Substitutions in a nanobody against a YchJ-like domain

Target, a YchJ-like middle NTF2-like domain-containing protein from Chlamydiota: MKCLCHSGLPHSECCGPYHARKILPESALQLMRSRYSAYAYKHPEYIIATTHPENPFFSKDSAAWTESILQFCKKTEFRGLKILEFVEGDQEAFVTFLAHIFQNGKDVSFQETSRFIKVGDRWLYHSMQ

Starting nanobody: QVQLVESGGGLVQAGGSLRLSCAASGFTFSDYNVHWYRQAPGKEREWVAAITSIGNTTHYADSVKGRFTISRDNAKNTVYLQMNSLKPEDTAVYYCNVVRVSAGFFAEEYWGQGTQVTVSA

Computed backbone of the complex, before any changes:
């Protein structure tokens, strides 16, 4: 099965190992793709685990946060992902991408430059620019 | 603070035209997809039209396609709905709605207060 991150690779050779927590993404780009597919595959625990504590929507109420992620996933069709730019430093990275998504049949596609921070050996999603 | 203010509603005879505006402030307007919804008395709110933040792609409900045109002016933080060939069935309160989804994949959504459009036979 092709991965829902739209890499063109089988899921088992792309995001599957990250979602199973067998290995960590080696780059912010791999993390970003794995988060996109985690939403598409409805893995809220992966989203929570890969969000930096300084993110404005970070919540210690993990039950409520899990439910909000699942509601978002349920109403959303994840139709495409295009990487436009990737800039990676030692401890900080930026990924600019176009997410092609629909909600309840309505086009809500967006472009974002996302900031990622490395903490130890883990890349985490920090914030949008 | 986020504000969305609709204007341009009013009373018009069937076959007439109106142009609605939605003026935005308090956020980066160009980042948001904009939708128009309408709600007739005793009915559920229905989607009318959308214009995306990326590429200014437009979408229309079948009931208004060919008669309504959505457009945006990001320099003025304003979206417009040009309504031509109006029918009594178009009578409703029209709401502007802005949506931005982020990489955290939480939707930021805001609604205006609405503007009344009344189309007389």
């Amino acid at each position: 099965m092709k991965c829902l991150c739209h890499s063109g690779l089988p899921h088992s050779e792309c995001c599957g190992p990250y979602h199973a927590r067998k290995i960590l993404p080696e780059s912010a780009l791999q993390l970003m793709r794995s988060r996109y597919s985690a939403y598409a595959y409805k893995h809220p625990e992966y989203i929570i685990a890969t969000t930096h504590p300084e993110n404005p929507f970070f919540s210690k109420d993990s039950a409520a946060w899990t439910e909000s992620i699942l509601q978002f996933c349920k109403k959303t069709e994840f139709r495409g992902l295009k990487i436009l730019e990737f800039v990676e430093g030692d401890q900080e990275a930026f990924v600019t991408f176009l997410a092609h998504i629909f909600q309840n049949g309505k086009d809500v596609s967006f472009q974002e430059t996302s900031r990622f921070i490395k903490v130890g050996d883990r890349w985490l999603y920090h914030s949008m620019q | 603070q986020v504000q969305l203010v609709e204007s341009g509603g009013g009373l018009v005879q069937a076959g007439g035209s109106l142009r609605l505006s939605c003026a935005a402030s308090g956020f980066t307007f160009s980042d948001y997809n904009v939708h128009w919804y309408r709600q007739a008395p005793g009915k559920e709110r229905e989607w009318v039209a959308a214009i995306t933040s990326i590429g200014n792609t437009t979408h229309y409900a079948d009931s208004v396609k060919g008669r309504f045109t959505i457009s945006r002016d990001n320099a003025k933080n304003t979206v417009y709905l040009q309504m031509n060939s109006l029918k009594p069935e178009d009578t409703a309160v029209y709401y502007c709605n802005v949506v931005r989804v982020s990489a955290g994949f939480f939707a930021e959504e805001y609604w205006g207060q609405g503007t009344q459009v009344t189309v007389s036979a």

The nanobody starts with CDR1, CDR2 and nearby framework residues along the target's Lys106 to Gln111 stretch, while CDR3 reaches aromatic residues including the target's Tyr39, Phe57, Phe72 and Tyr125. Numbering runs sequentially along each chain, without an antibody scheme. Every structure and outcome here is computed, and none is measured.

Each trial alters the current lead, initially the starting nanobody, and is compared with it. Substituted residues belong to the binder, and the residues they contact belong to the target.

Trial 1. In CDR3, Ser102 grazes the target's Phe110, Glu112 and Met128. What does leucine in its place do? Result: The variant ranks worse. No reliable pose emerges, so crowding by the larger side chain is only a possible explanation.

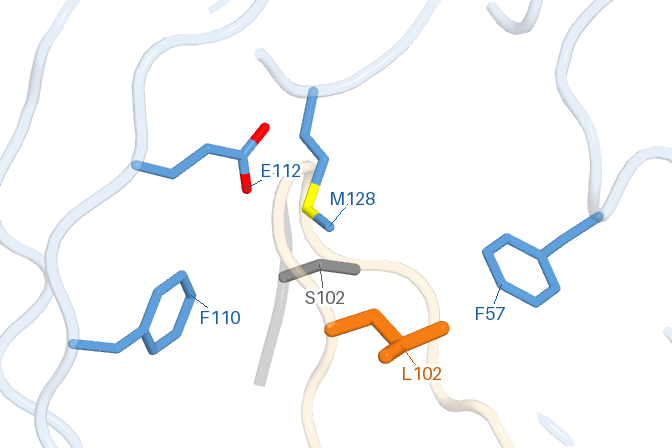
Leucine in place of Ser102, with the old side chain gray, the new one orange, and target residues Phe57, Phe110, Glu112 and Met128 blue. In every panel, a dashed line is a polar contact in that particular model; some don't hold up in repeat predictions, and the text doesn't count them.

Trial 2. Asn33 in CDR1 rests on the target's Val108 and hydrogen-bonds to the backbone of Val108 and Ser109, while Arg100 in CDR3 lies against Met128. What follows from phenylalanine in place of Asn33 and lysine in place of Arg100? Result: The pair scores far below the current lead, and its placement is uncertain. Phenylalanine cannot make asparagine's side-chain hydrogen bonds, but either substitution could be responsible.

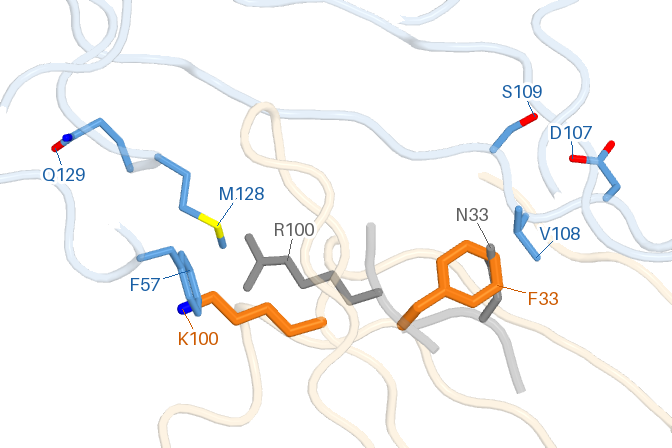
Phenylalanine at 33 and lysine at 100, with the target's Val108, Ser109 and Met128.

Trial 3. Val101 in CDR3 sits among the target's Phe72, Ile101, Val108 and Phe110. How does alanine in its place fare? Result: It ranks worse, without a dependable pose. Removing two methyl groups probably leaves this hydrophobic patch underfilled.

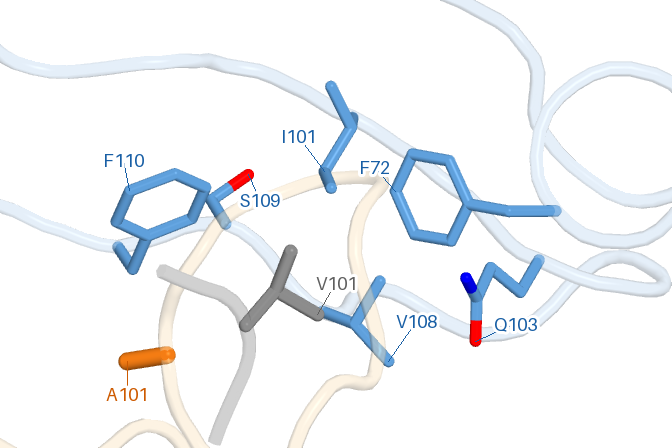
Alanine at 101, laid onto the earlier design's pose, with the target's Phe72, Ile101, Val108 and Phe110.

Trial 4. Asn33 bonds to the target's backbone, and Phe105 in CDR3 leans on the target's Tyr39 and Phe72. What about alanine in place of Asn33 with valine in place of Phe105? Result: This scores below the current lead and cannot be placed with confidence. Lost hydrogen bonds, reduced packing or both may explain it.

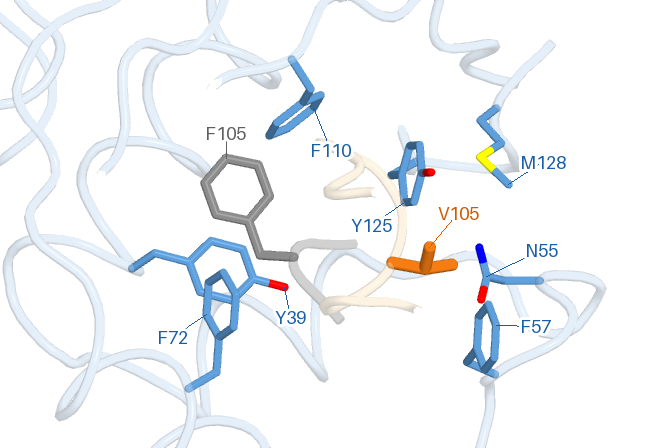
Valine at 105, laid onto the earlier design's pose, with the target's Tyr39 and Phe72.

Trial 5. Arg100 meets the target's Met128, and Phe105 its Tyr39 and Phe72. How do asparagine in place of Arg100 and methionine in place of Phe105 compare? Result: They rank far worse, with no trustworthy pose. Arg100 is also replaced in trial 2, which casts suspicion on that position without isolating it.

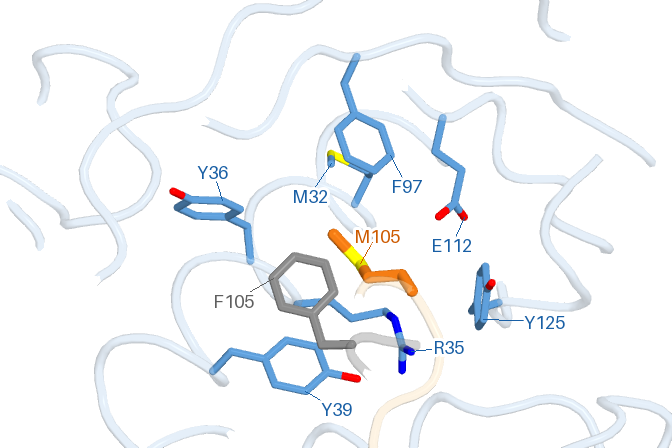
Methionine at 105, with the target's Tyr36, Tyr39, Phe97 and Tyr125.

Trial 6. What happens with leucine alone in place of Phe105, against the target's Tyr39 and Phe72? Result: The ranking is about the same, and the current lead stays. Leucine keeps both partners and adds Ile69, suggesting that an aromatic ring is dispensable here.

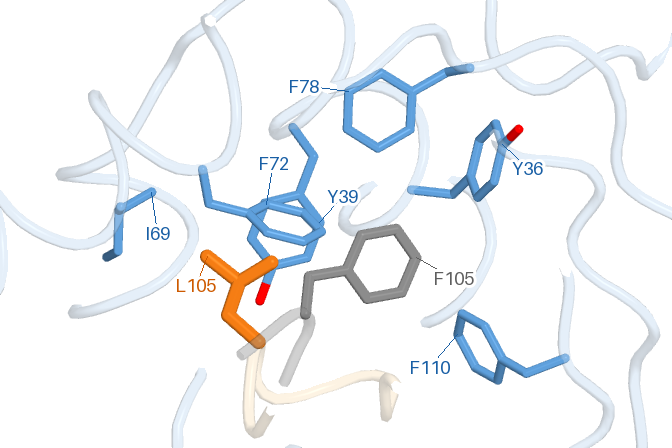
Leucine at 105, with the target's Tyr39, Ile69 and Phe72.

Trial 7. Thr52 in CDR2 touches the target's Asp107. Ala103 in CDR3 touches Tyr125 and makes a backbone hydrogen bond to Glu112. What comes of isoleucine in place of Thr52 and phenylalanine in place of Ala103? Result: The variant ranks better and becomes the current lead. Ile52 still meets Asp107. Phe103 trades alanine's contacts for a pocket lined by the target's Tyr36, Tyr39, Phe72, Phe78, Phe97, Ala99 and Phe110, and its backbone bonds to Tyr39. Burying a ring among aromatics plausibly helps, though neither substitution is tested alone.

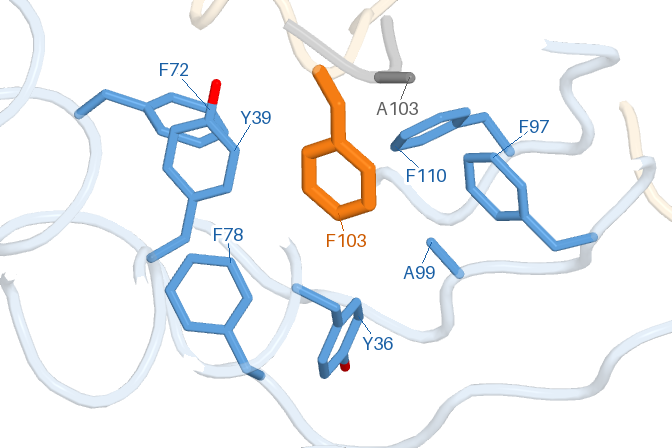
Phenylalanine at 103, with the target's Tyr36, Tyr39, Phe72, Phe78, Phe97 and Phe110.

Trial 8. Ile54 in CDR2 lies across the target's Leu98, Ser109 and Phe110. What does threonine in its place do? Result: Little changes in the ranking, and isoleucine is retained. Threonine touches Leu98, Phe110 and Gln111, so a smaller branched residue apparently covers this surface adequately.

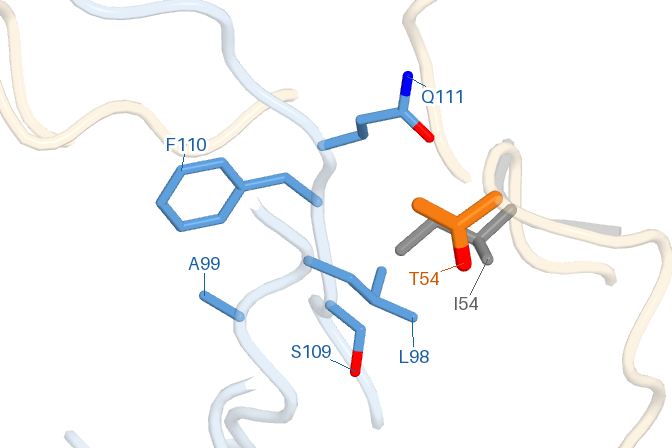
Threonine at 54, with the target's Leu98, Ser109, Phe110 and Gln111.

Trial 9. Ile54 covers that same surface, and Phe106 in CDR3 rests on the target's Phe57. How do alanine in place of Ile54 and serine in place of Phe106 fare? Result: Together they score below the current lead. Ala54 reaches only Gln111, Ser106 has no lasting partner, and the binder's Asn33 stops packing against Val108. Reduced hydrophobic contact at either position could account for this.

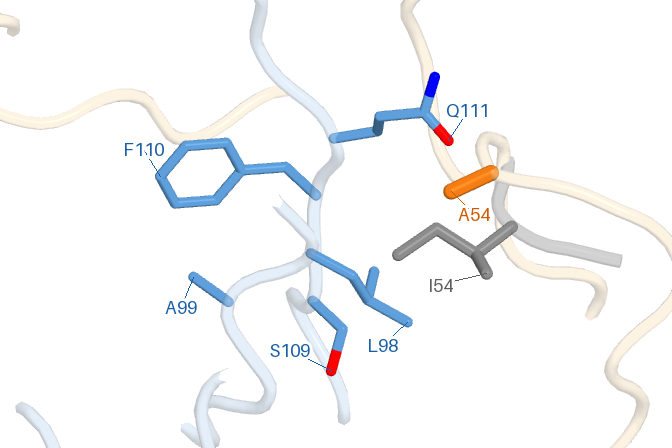
Alanine at 54, with the target's Leu98, Ser109, Phe110 and Gln111.

Trial 10. Phe105 now contacts the target's Tyr39, Trp65, Ile69 and Phe72. What follows from aspartate in its place? Result: The two designs rank about level, and the current lead stands. Aspartate only brushes Ser68 and Phe72. The binder's Ser102 gains Met128, but Asn33 loses its packing on Val108, and Val101 loses Phe72 and Ile101. The contacts do not explain why so much loss is tolerated.

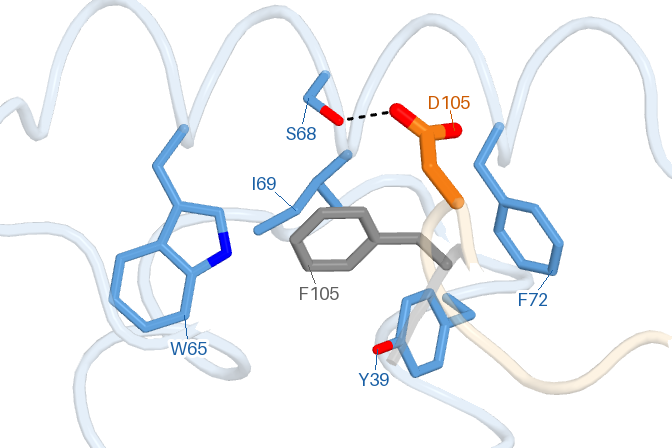
Aspartate at 105, with the target's Tyr39, Trp65, Ser68, Ile69 and Phe72.

Trial 11. Gly104 in CDR3 skims the target's Tyr39, beside Phe105 on its hydrophobic patch. What about tryptophan in place of Gly104 with leucine in place of Phe105? Result: The combination ranks worse. Trp104 meets the target's Pro56, Phe57 and Met128 and makes a backbone bond to Tyr125, while Leu105 shifts to Phe57. Since leucine was tolerated in an earlier design, the bulky tryptophan may be displacing the loop.

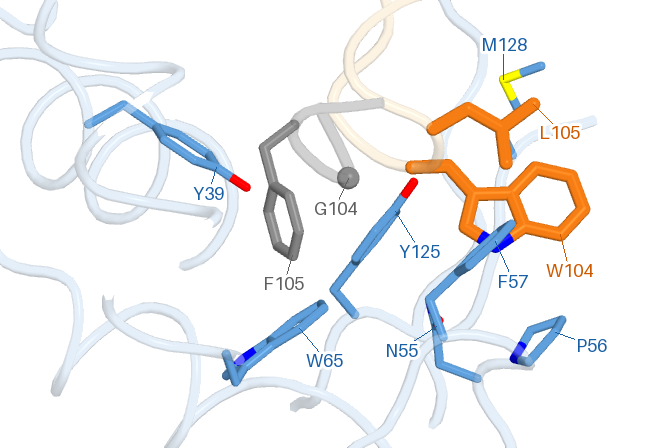
Tryptophan at 104 and leucine at 105, with the target's Tyr39, Pro56, Phe57, Tyr125 and Met128.

Trial 12. Ala107 in CDR3 has no consistent contact with the target. What does arginine in its place do? Result: It scores far above the current lead and replaces it. Arg107 hydrogen-bonds to the target's Gln103. The binder's His35 also gains a bond to the backbone of the target's Asp107, and its Val99 settles against Val108. The long side chain may help seat this whole edge of the interface.

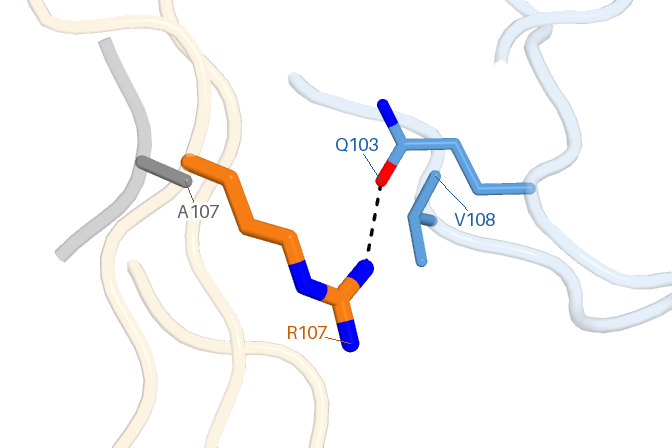
Arginine at 107, with the target's Gln103 and Val108.

Trial 13. Ile52 rests against the target's Asp107. How does serine in its place compare? Result: Serine ranks far worse, leaving no convincing pose. Threonine and isoleucine both support this contact, so their branched bulk may be what serine lacks.

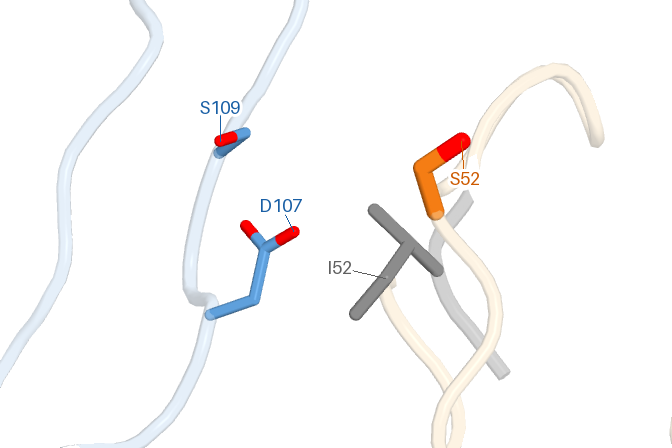
Serine at 52, with the target's Asp107 and Ser109.

Trial 14. Gly104 now lies in light contact with the target's Phe57 and Tyr125. What comes of aspartate in its place? Result: The variant ranks better and is carried forward. Asp104 hydrogen-bonds to Asn55, Tyr125 and the backbone of Met128, and packs against Phe57, Tyr125, Ser127 and Met128. A compact carboxylate seems well matched to these hydrogen-bond donors.

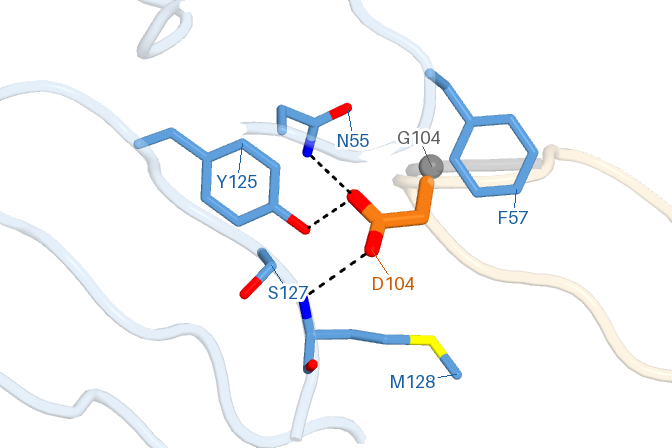
Aspartate at 104, with the target's Asn55, Phe57, Tyr125, Ser127 and Met128.

Trial 15. Arg107 hydrogen-bonds to the target's Gln103. What happens with histidine in its place? Result: Histidine scores below the current lead. It makes the same bond, so the contacts leave the difference unexplained; arginine's reach or charge may matter.

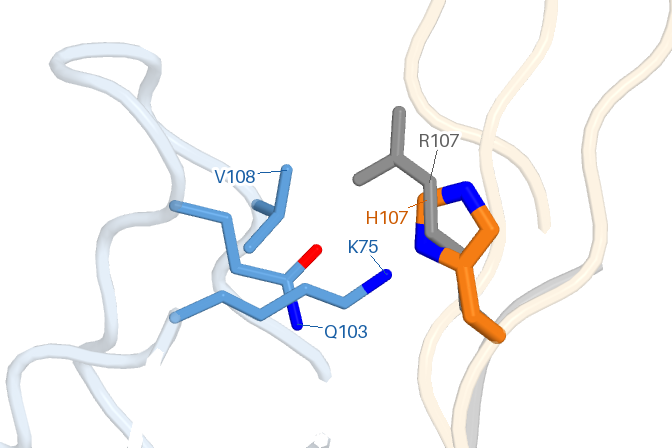
Histidine at 107, with the target's Lys75, Gln103 and Val108.

Trial 16. Arg100 now only grazes the target's Met128. How does leucine in its place fare? Result: The design ranks far worse. Leu100 finds no stable partner, the binder's His35 loses its bond to the target's Asp107 backbone, and Val99 leaves Val108. Arginine may support the loop's shape, which would also fit trials 2 and 5.

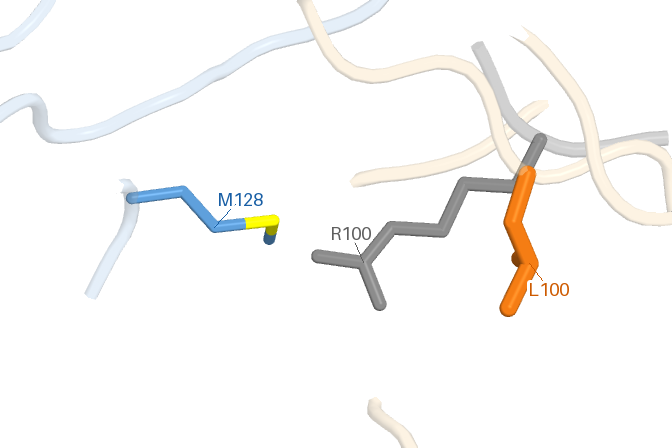
Leucine at 100, with the target's Met128.

Trial 17. Phe105 now sits against the target's Phe57 and Met128. What does tryptophan in its place do? Result: It ranks about even, so phenylalanine stays. Tryptophan keeps both partners, and the binder's Phe103 gains a backbone bond to Glu112. The extra ring area seems to add little.

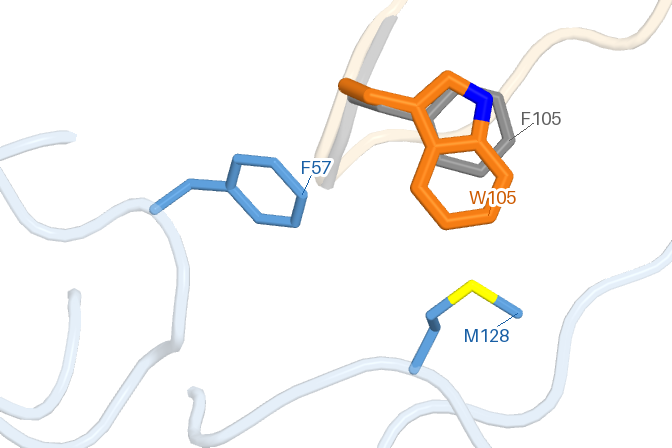
Tryptophan at 105, with the target's Phe57 and Met128.

Trial 18. Asp104 bonds to the target's Asn55, Tyr125 and Met128 backbone. What follows from asparagine in its place? Result: The variant scores far below the current lead. Asn104 still touches Phe57 and Tyr125, but of those hydrogen bonds only the one to Asn55 survives. The binder's Ser102 loses its bond to Glu112, Phe103 leaves Phe72, Phe105 moves from Phe57 to Tyr39 and Phe72, and Phe106 meets Phe57. Exchanging a charged acceptor for a neutral amide probably unsettles the loop.

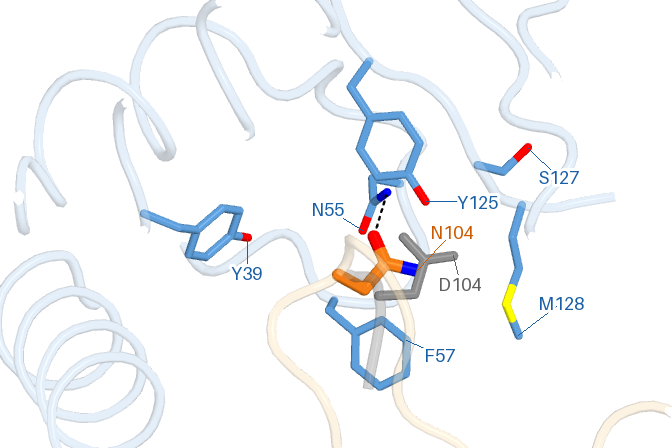
Asparagine at 104, with the target's Asn55, Phe57, Tyr125, Ser127 and Met128.

The best design comes from trial 14. It carries Ile52, Phe103, Asp104 and Arg107, and ranks far better than the start, with a confidently predicted interface.

Final nanobody: QVQLVESGGGLVQAGGSLRLSCAASGFTFSDYNVHWYRQAPGKEREWVAAIISIGNTTHYADSVKGRFTISRDNAKNTVYLQMNSLKPEDTAVYYCNVVRVSFDFFREEYWGQGTQVTVSA

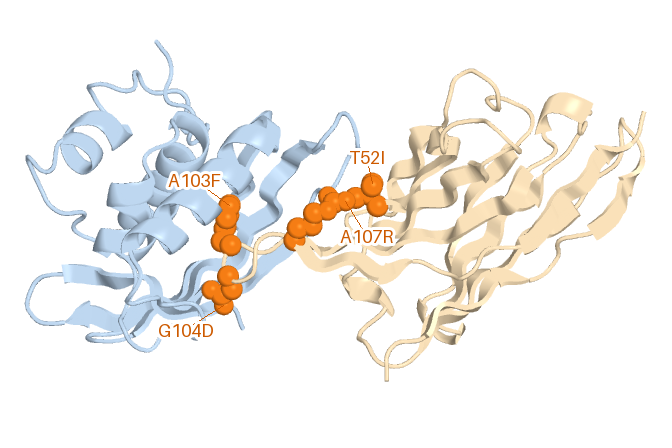
The whole final complex, with the target pale blue, the binder pale orange and side chains that differ from the start as orange spheres.

Against this target, the predictions favor a CDR3 that combines hydrophobic packing with specific polar contacts. They favor valine at binder position 101 against the target's Phe72, Ile101, Val108 and Phe110, aspartate at 104 facing Asn55, Tyr125 and the Met128 backbone, and arginine at 107 reaching Gln103. Phenylalanine at 103 fills the aromatic pocket, though its gain is shared with isoleucine at 52. Arginine at 100 is worth keeping despite its slight contact.

Along the target's Asp107 to Phe110 stretch, the favored designs keep hydrogen bonds from the binder's Asn33, His35 and His59, with branched side chains at 52 and 54. Position 105 is permissive, accepting leucine, aspartate or tryptophan in the designs where each is tried alone. The predictions argue against shrinking 52 to serine or 101 to alanine, placing leucine at 100 or 102, and substituting asparagine for Asp104 or histidine for Arg107.